# Reading a nanobody interface on a lipoyl domain, one mutation at a time

The target is a lipoyl domain-containing protein from Bacteria. Lipoyl domains are small folds that typically carry a lipoyl group on a lysine and shuttle intermediates between enzyme active sites.

Target sequence: MDVTVHGDLLGDEEEAELTAWLVADGTAVESGQPIAELETGKASVEFTAPAAGTLSILVGAGEVVAADTVVARLA

The binder is a nanobody of 115 residues, numbered here sequentially along the chain.

Starting binder sequence: QVQLQESGGGLVQAGGSLRLSCAASGSILSDYVTTWYRQAPGKQREWVATMLKSGKLFYASSVEGRFTLSRDNAKNTVYLQMNSLKPEDTAVYYCNLLIRDVGYWGQGTQVTVSS

This is the structural model for those sequences.
């Protein structure tokens, strides 16, 4: 399952910085568990896991991501 | 080298309360994301609650309204206050501290809730 930064998370902004992961790569996570922090030009936003699964990180902390970017996978 | 120690587990009757502690040494606790997990025999490890560095709190739906995280910066300790305990809360509880992609785990503390 792809973990995607959907545009509604970004509000009016076209992109955000993925400032931190809140769990280590390879961690089993649950739906609603916070897994990453994003920073837009307006706000800091917590990204929560959309489902349970083992997280495989694809985009490192410090990277700028646009809406609809796949940042991780859940298996 | 970060070291952490969970404590406060024990045997309690259903409806009772316990407070777990996660004490860190070697670094300032407010620099970490703190996550509590639990694992019952024969089950996968389950997320319980997360405290962000900012102090923002998240809870698994199974514990929301019954469990409360807090932090004492002077003691470098995070607490998990567990109220209205149920037999299904019986597990080994683990504290995880994460900084810059490195996670630290304690040995766990046993919580047993009898009916």
């Amino acid at each position: 399952m792809d973990v995607t930064v959907h545009g509604d998370l970004l509000g009016d902004e076209e992109e955000a910085e993925l400032t931190a992961w809140l769990v280590a790569d390879g961690t089993a996570v649950e739906s609603g568990q916070p897994i990453a922090e994003l920073e837009t030009g307006k706000a800091s936003v917590e990204f929560t896991a959309p489902a349970a699964g083992t997280l495989s990180i694809l985009v490192g902390a410090g990277e700028v991501v646009a809406a609809d970017t796949v940042v991780a996978r859940l298996a | 080298q970060v070291q952490l120690q969970e404590s406060g587990g024990g045997l309690v009757q259903a409806g009772g309360s316990l407070r777990l502690s996660c004490a860190a040494s070697g670094s300032i606790l407010s620099d970490y994301v703190t996550t509590w997990y639990r694992q019952a025999p024969g089950k996968q490890r389950e997320w319980v609650a997360t405290m962000l560095k900012s102090g923002k709190l998240f809870y698994a739906s199974s514990v929301e309204g019954r469990f409360t995280l807090s932090r004492d910066n002077a003691k470098n300790t995070v607490y998990l206050q567990m109220n209205s305990l149920k037999p299904e809360d019986t597990a080994v509880y683990y504290c995880n501290l994460l900084i810059r992609d490195v996670g630290y785990w304690g040995q766990g503390t046993q919580v047993t809730v009898s009916s």

The starting design sits over target loop residues L22, V23, E30, G32, Q33 and P34, with E46 on a neighboring strand. Much of the contact comes from CDR2. Binder T50 and F58 rest against target P34, F58 and L52 also touch target E46, and K56 forms a salt bridge with that same glutamate. L52 reaches target L22 as well, where CDR3 residue L98 joins it and extends to V23. From the framework, binder W47 covers E30 to P34 and Y37 hydrogen-bonds to Q33, while binder E46 lies near target E30, a pairing of like charges.

Structures and outcomes alike are computed, not measured, and the predicted effects on binding may be wrong. Each mutant is compared with the best design so far, called the baseline, and a mutation is carried forward only if the mutant is predicted to bind better.

## L52V

The L52V mutation leaves the nanobody a predicted equal of the baseline, which stays unchanged. Position 52 is in CDR2. The original leucine touches target L22 and E46; the shorter valine keeps E46 but lets go of L22. Both side chains are hydrophobic, and the lost contact seems to cost little here.

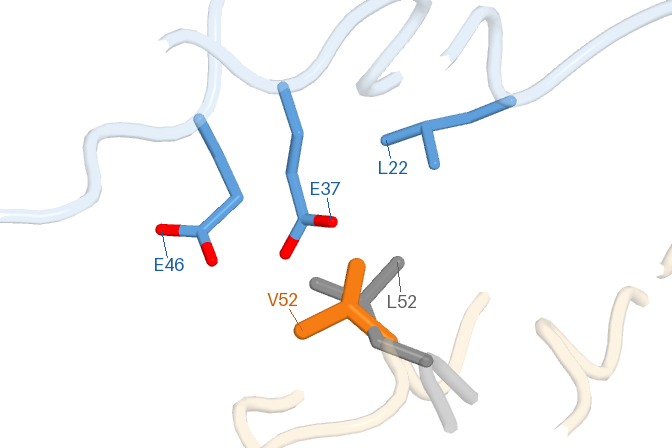
Close-up of L52V, with the old side chain in gray, the new one in orange, and target residues L22, E37 and E46 in blue. Dashes in these pictures mark polar contacts in a single prediction; the text follows the consensus of the predictions, so the two can differ.

## T50G

The T50G variant is predicted to lose a great deal of affinity, so the baseline stands. T50, also in CDR2, rests against target P34. Glycine has no side chain to replace that contact, which may be why the modelling cannot settle on a reliable placement for this mutant. Its new contacts therefore can't be read.

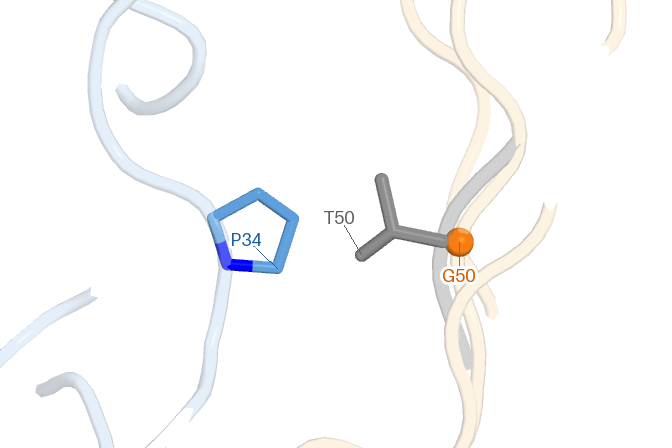
Close-up of T50G, laid onto the earlier design's pose, with target residue P34.

## R100F

R100F against the baseline: predicted equivalent, and not carried forward. R100 is in CDR3 and has no lasting contact with the target. The phenylalanine only grazes target W21. An aromatic ring can add binding surface, but probably only when it is properly buried against a partner, and this one is not.

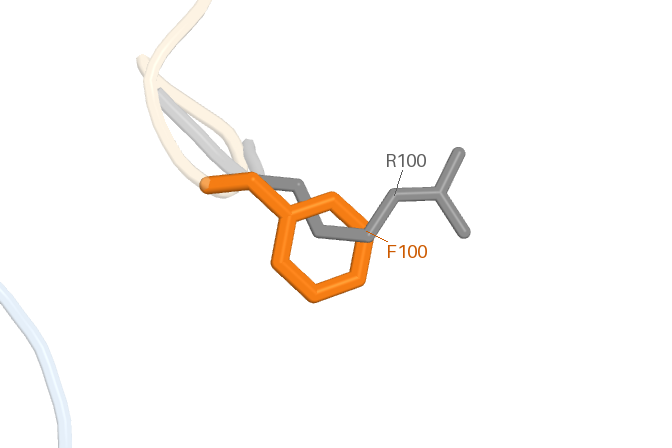
Close-up of R100F, where no target residue is close enough to be drawn.

## D101G

In silico, the D101G variant's affinity is on par with the baseline's, and the baseline is kept. This CDR3 aspartate brushes target A24, and so does the glycine that replaces it. Removing a charged side chain appears to matter little where the contact is so slight.

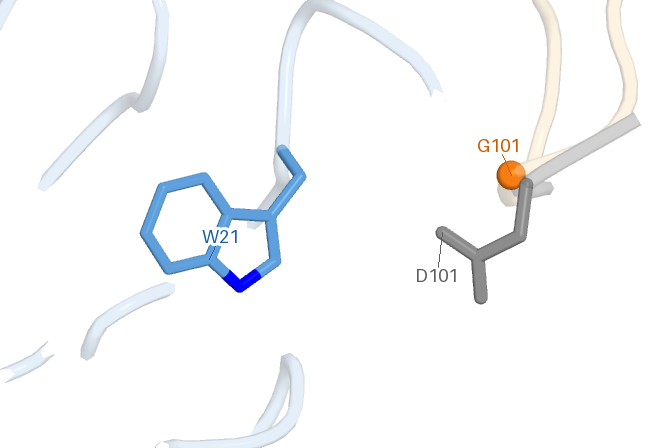
Close-up of D101G, with target residue W21.

## K56P

Given K56P, the nanobody is expected to fall short of the baseline, which remains in place. In CDR2, K56 lies against target E46 and forms a salt bridge with it. Proline carries no charge, so the salt bridge disappears and only a faint contact with E46 remains. Losing that attraction of opposite charges is a likely reason for the decline.

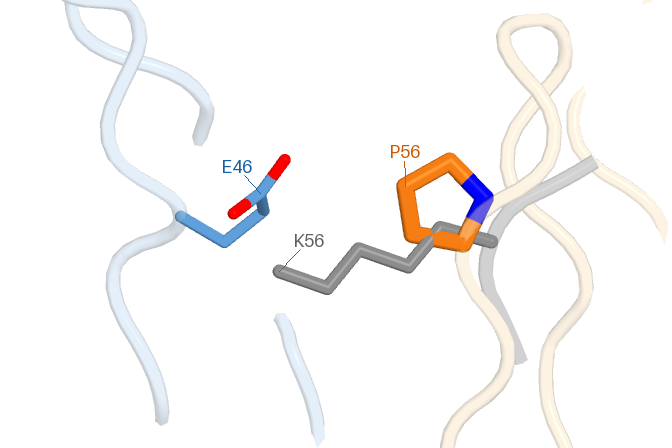
Close-up of K56P, with target residue E46.

## V33A

The V33A variant, set against the baseline, is predicted to be a stronger binder, and it becomes the new baseline. Position 33 is in CDR1. The valine has only a marginal contact with target L22, whereas the alanine rests firmly against it. Elsewhere, binder K53 gains a salt bridge with target E37, while L52 gives up its contact with L22. The smaller side chain may simply allow a better fit at this spot.

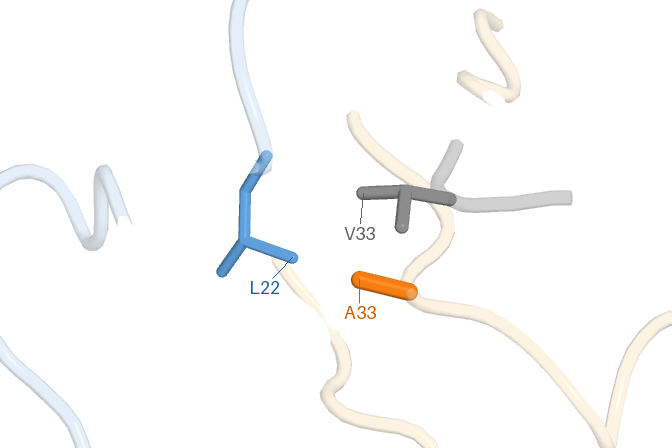
Close-up of V33A, with target residue L22.

## L52V, now beside A33

The L52V mutation, tried again on the new baseline, leaves the nanobody a stronger binder by prediction, and V52 is carried forward. L52 had been touching only target E46; V52 touches both P34 and E46. The salt bridge between binder K53 and target E37 is lost in the process. The same mutation made no predicted difference earlier, so its value seems to depend on its surroundings, perhaps because valine now reaches P34.

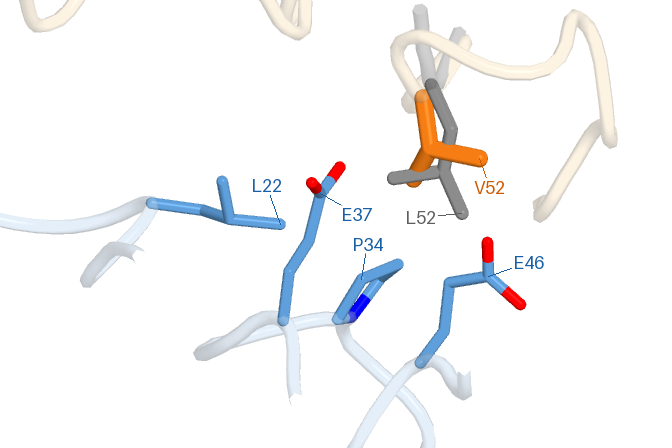
Close-up of L52V, with target residues L22, P34, E37 and E46.

## A33N with V52L

The double mutant A33N, V52L is predicted to lose much of its affinity, and the baseline holds. N33 has only a slight contact with target L22, where A33 sat snugly. L52 keeps E46 but loses P34. V52L on its own would just undo the previous step, so the size of the drop suggests that N33 hurts too, plausibly because a polar side chain suits a leucine poorly.

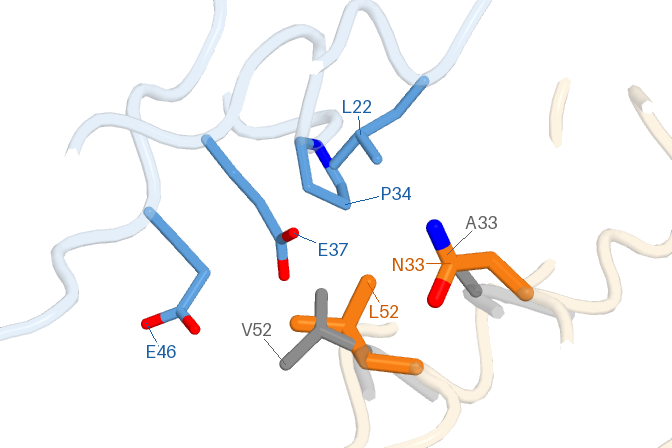
Close-up of V52L and A33N, with target residues L22, P34, E37 and E46.

## F58L

F58L against the baseline: predicted far worse, and rejected. F58, at the end of CDR2, touches target P34, E46 and T48. Leucine keeps the first two and loses T48, and nearby V52 loses its contact with E46. K53 gains a hydrogen bond from its backbone to target E37, which evidently does not compensate in the prediction. Leucine is smaller and has no aromatic ring, so it probably fills this site less well.

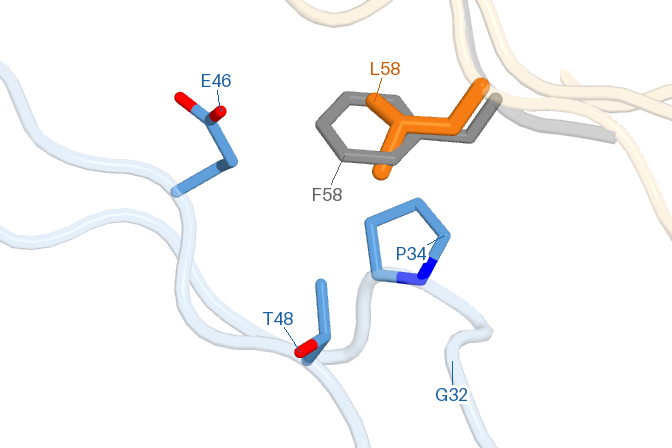
Close-up of F58L, with target residues G32, P34, E46 and T48.

## V52K with F58L

In silico, the affinity of the V52K, F58L variant falls far below the baseline's, and the baseline stays. K52 forms salt bridges with target E37 and E46, and K56 also lies against E46. Yet L58 again misses T48, and three other contacts vanish: A33 with L22, W47 with G32, and T50 with P34. F58L alone was already predicted to be very damaging, so the share due to V52K is unknown. The added charge pairs, at least, do not rescue the mutant.

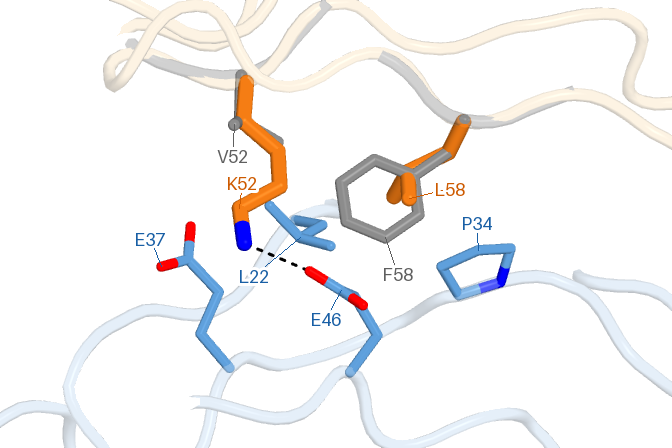
Close-up of V52K and F58L, with the old binder laid onto the new pose and target residues L22, P34, E37 and E46.

## L98I with G103E

Given L98I and G103E together, the nanobody is expected to surpass the baseline, and both mutations are carried forward. Both positions are in CDR3. I98 keeps target L22, V23 and A24 but drops W21, while E103 adds only a light touch on A24. Binder K53 regains its salt bridge with target E37 and adds a backbone hydrogen bond to it. The pair was not split, so neither mutation can take the credit, and the local contacts alone do not explain the gain.

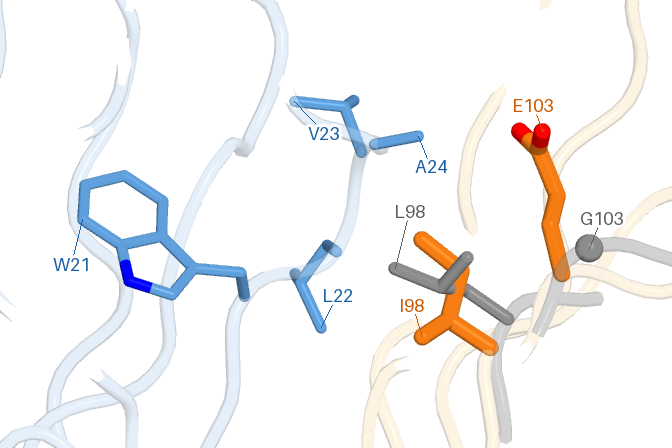
Close-up of L98I and G103E, with target residues W21, L22, V23 and A24.

## N96L

The N96L variant, set against the baseline, is predicted to be a weaker binder and is dropped. N96 sits at the start of CDR3 and just reaches target L22; the leucine does no more. E103 settles more fully on A24, while K53 loses its salt bridge with E37. The contacts give no clear reason for the decline, though they do show that a greasier side chain here gains no extra hold on L22.

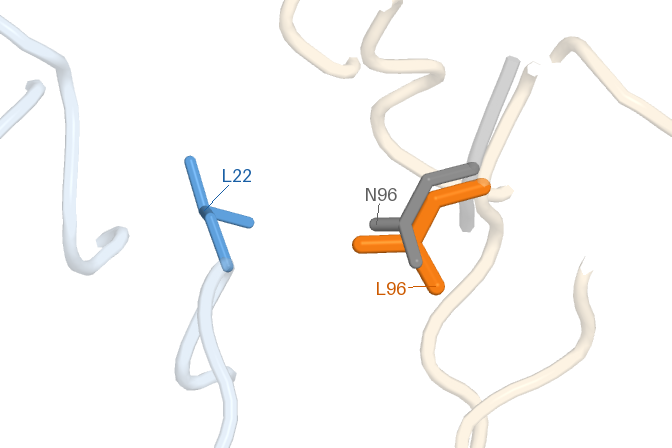
Close-up of N96L, with target residue L22.

## K53R

The K53R mutation leaves the nanobody an equally good binder by prediction, and the baseline is unchanged. In CDR2, K53 bonds to target E37 twice, through a backbone hydrogen bond and a side-chain salt bridge. R53 keeps the first but not the second. The surviving backbone bond may help explain why so little changes.

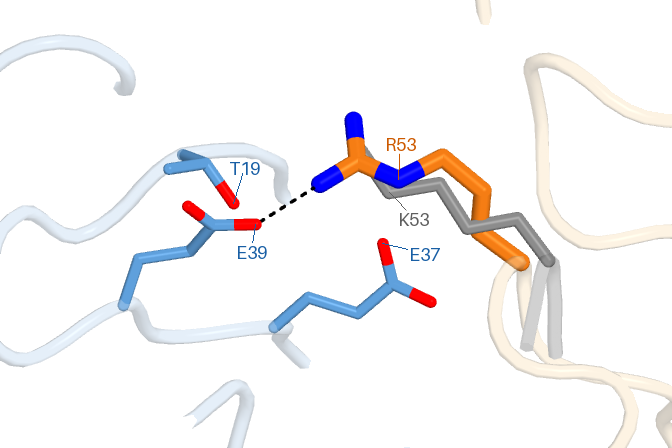
Close-up of K53R, with target residues T19, E37 and E39.

## T35Y with K53R

The T35Y, K53R variant is predicted to lose affinity, so the baseline stays. T35, in CDR1, barely meets target L22. Y35 spreads over L22, V23 and Q33, and its side chain hydrogen-bonds to the backbone of P34. R53 holds E37 by both salt bridge and backbone bond. In exchange, Y37 loses its hydrogen bond to Q33, W47 its contact with G32, and I98 its contact with L22. Since K53R alone was neutral, T35Y is the likelier cause, perhaps because the bulky tyrosine disturbs its neighbors.

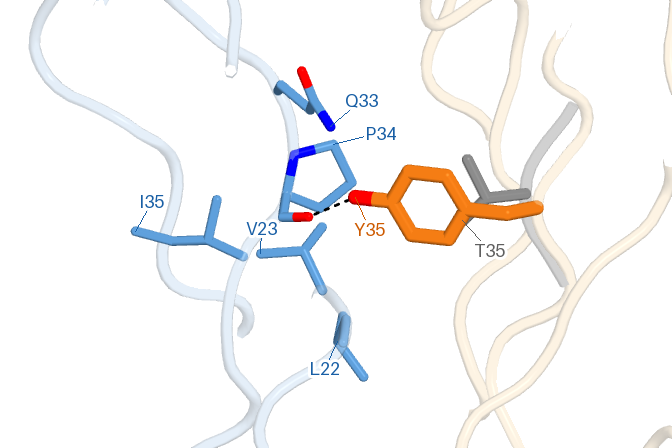
Close-up of T35Y, with target residues L22, V23, Q33, P34 and I35.

## E103K

E103K against the baseline: predicted far worse, and not kept. The mutation reverses the charge in CDR3, yet K103 makes only light contact with target A24 and T27, much as E103 did with A24. The clearer changes are nearby, where K53 loses its backbone hydrogen bond to E37 and I98 loses L22. Those losses may contribute, but they hardly account for so large a drop.

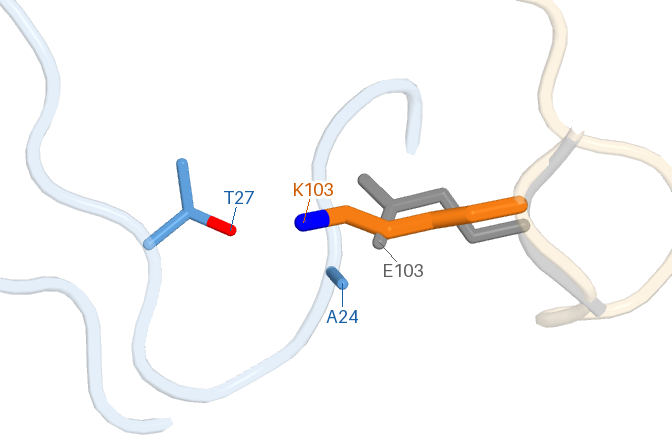
Close-up of E103K, with target residues A24 and T27.

## S54P with F58L

In silico, the affinity of the S54P, F58L variant declines relative to the baseline, which is retained. S54, in CDR2, hydrogen-bonds to target E46. Proline's side chain cannot form such a bond, and P54 has no lasting contact. L58 now touches only P34, and K53 loses its backbone bond to E37. W47 gains a backbone hydrogen bond to E30 and K56 rests on E46, without making up the difference. The two mutations' effects cannot be separated here.

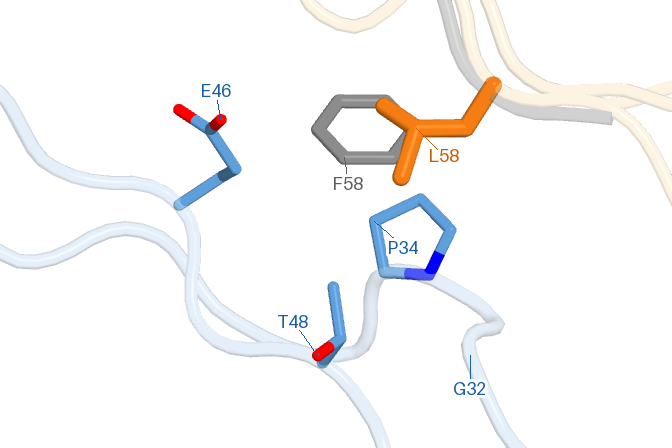
Close-up of F58L from this double mutant, with target residues G32, P34, E46 and T48.

## K53L

Given K53L, the nanobody is expected to equal the baseline, which remains as it was. Leucine has no charge, so the salt bridge with target E37 goes, but the backbone hydrogen bond to E37 persists. As with arginine, that bond may be the steadier part of the contact.

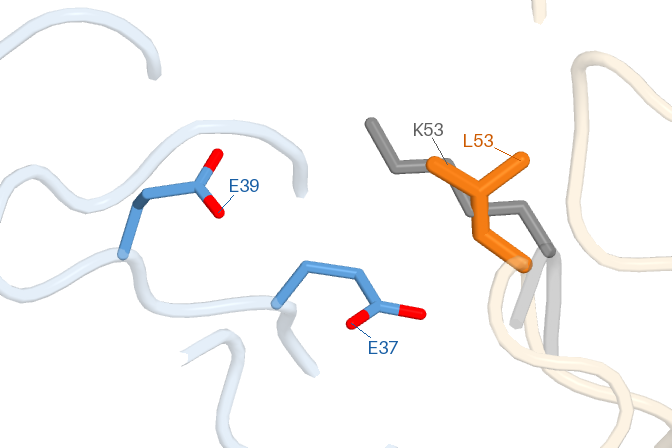
Close-up of K53L, with target residues E37 and E39.

## A33I with F58L

The A33I, F58L variant, set against the baseline, is predicted to be a far weaker binder and is rejected. I33 still rests on target L22, and V52 picks up L22 and E37. L58 loses T48, however, T50 loses P34, and W47 gives up G32 while gaining a backbone hydrogen bond to E30. The F58L mutation recurs in damaging company and was damaging alone, so how much A33I adds is uncertain.

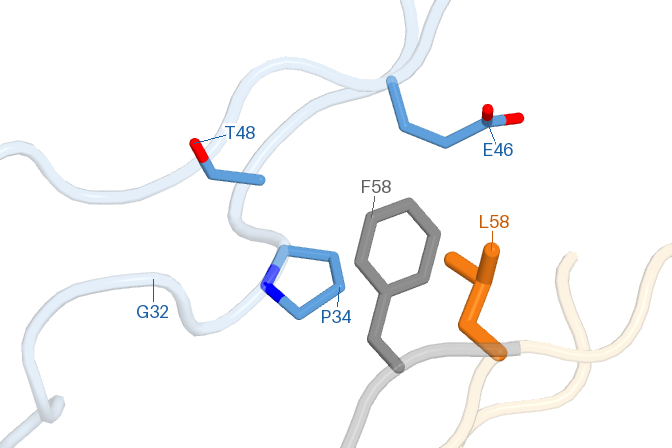
Close-up of F58L from this double mutant, with target residues G32, P34, E46 and T48.

## The final design

The best design is the baseline that carries V33A, L52V, L98I and G103E. It is predicted to bind far better than the starting nanobody.

Final binder sequence: QVQLQESGGGLVQAGGSLRLSCAASGSILSDYATTWYRQAPGKQREWVATMVKSGKLFYASSVEGRFTLSRDNAKNTVYLQMNSLKPEDTAVYYCNLIIRDVEYWGQGTQVTVSS

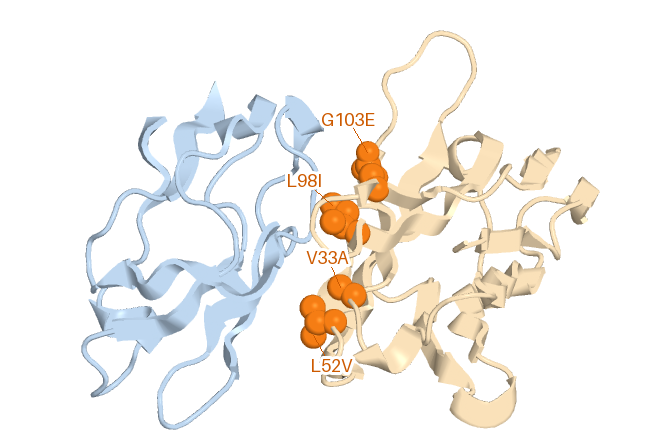
The whole final complex, with the target in pale blue, the binder in pale orange, and the side chains that differ from the start as orange spheres.

## What this target wants from a binder

The predictions favor a compact CDR2 surface over target P34, E46 and T48. Position 58 wants an aromatic phenylalanine; leucine was costly alone and never did well in combination. Position 50 wants at least threonine's side chain against P34, and glycine should be avoided. Valine is favored at 52 once alanine is at 33, although it was neutral before that.

Target L22 favors a small, nonpolar residue at position 33. Alanine beat valine directly, while asparagine and isoleucine appeared only in poor double mutants. Nearby, threonine at 35 looks safer than tyrosine, and asparagine at 96 safer than leucine.

The target's acidic residues reward some partners more than others. Lysine at 56, paired with E46, is worth keeping over proline. Position 53 tolerates lysine, arginine or leucine, so its salt bridge with E37 looks optional. Serine at 54 bonds to E46, but its own worth was never isolated.

In CDR3, isoleucine at 98 and glutamate at 103 are favored as a pair, and lysine at 103 should be avoided. Positions 100 and 101 seemed tolerant in the starting design. Framework residues Y37 and W47 also line the interface, but they were never mutated, so their importance is inferred from contacts alone.

The broader lesson is that a new contact is not automatically a gain. Several mutants added salt bridges or hydrogen bonds and were still predicted to be worse when established contacts around them were lost.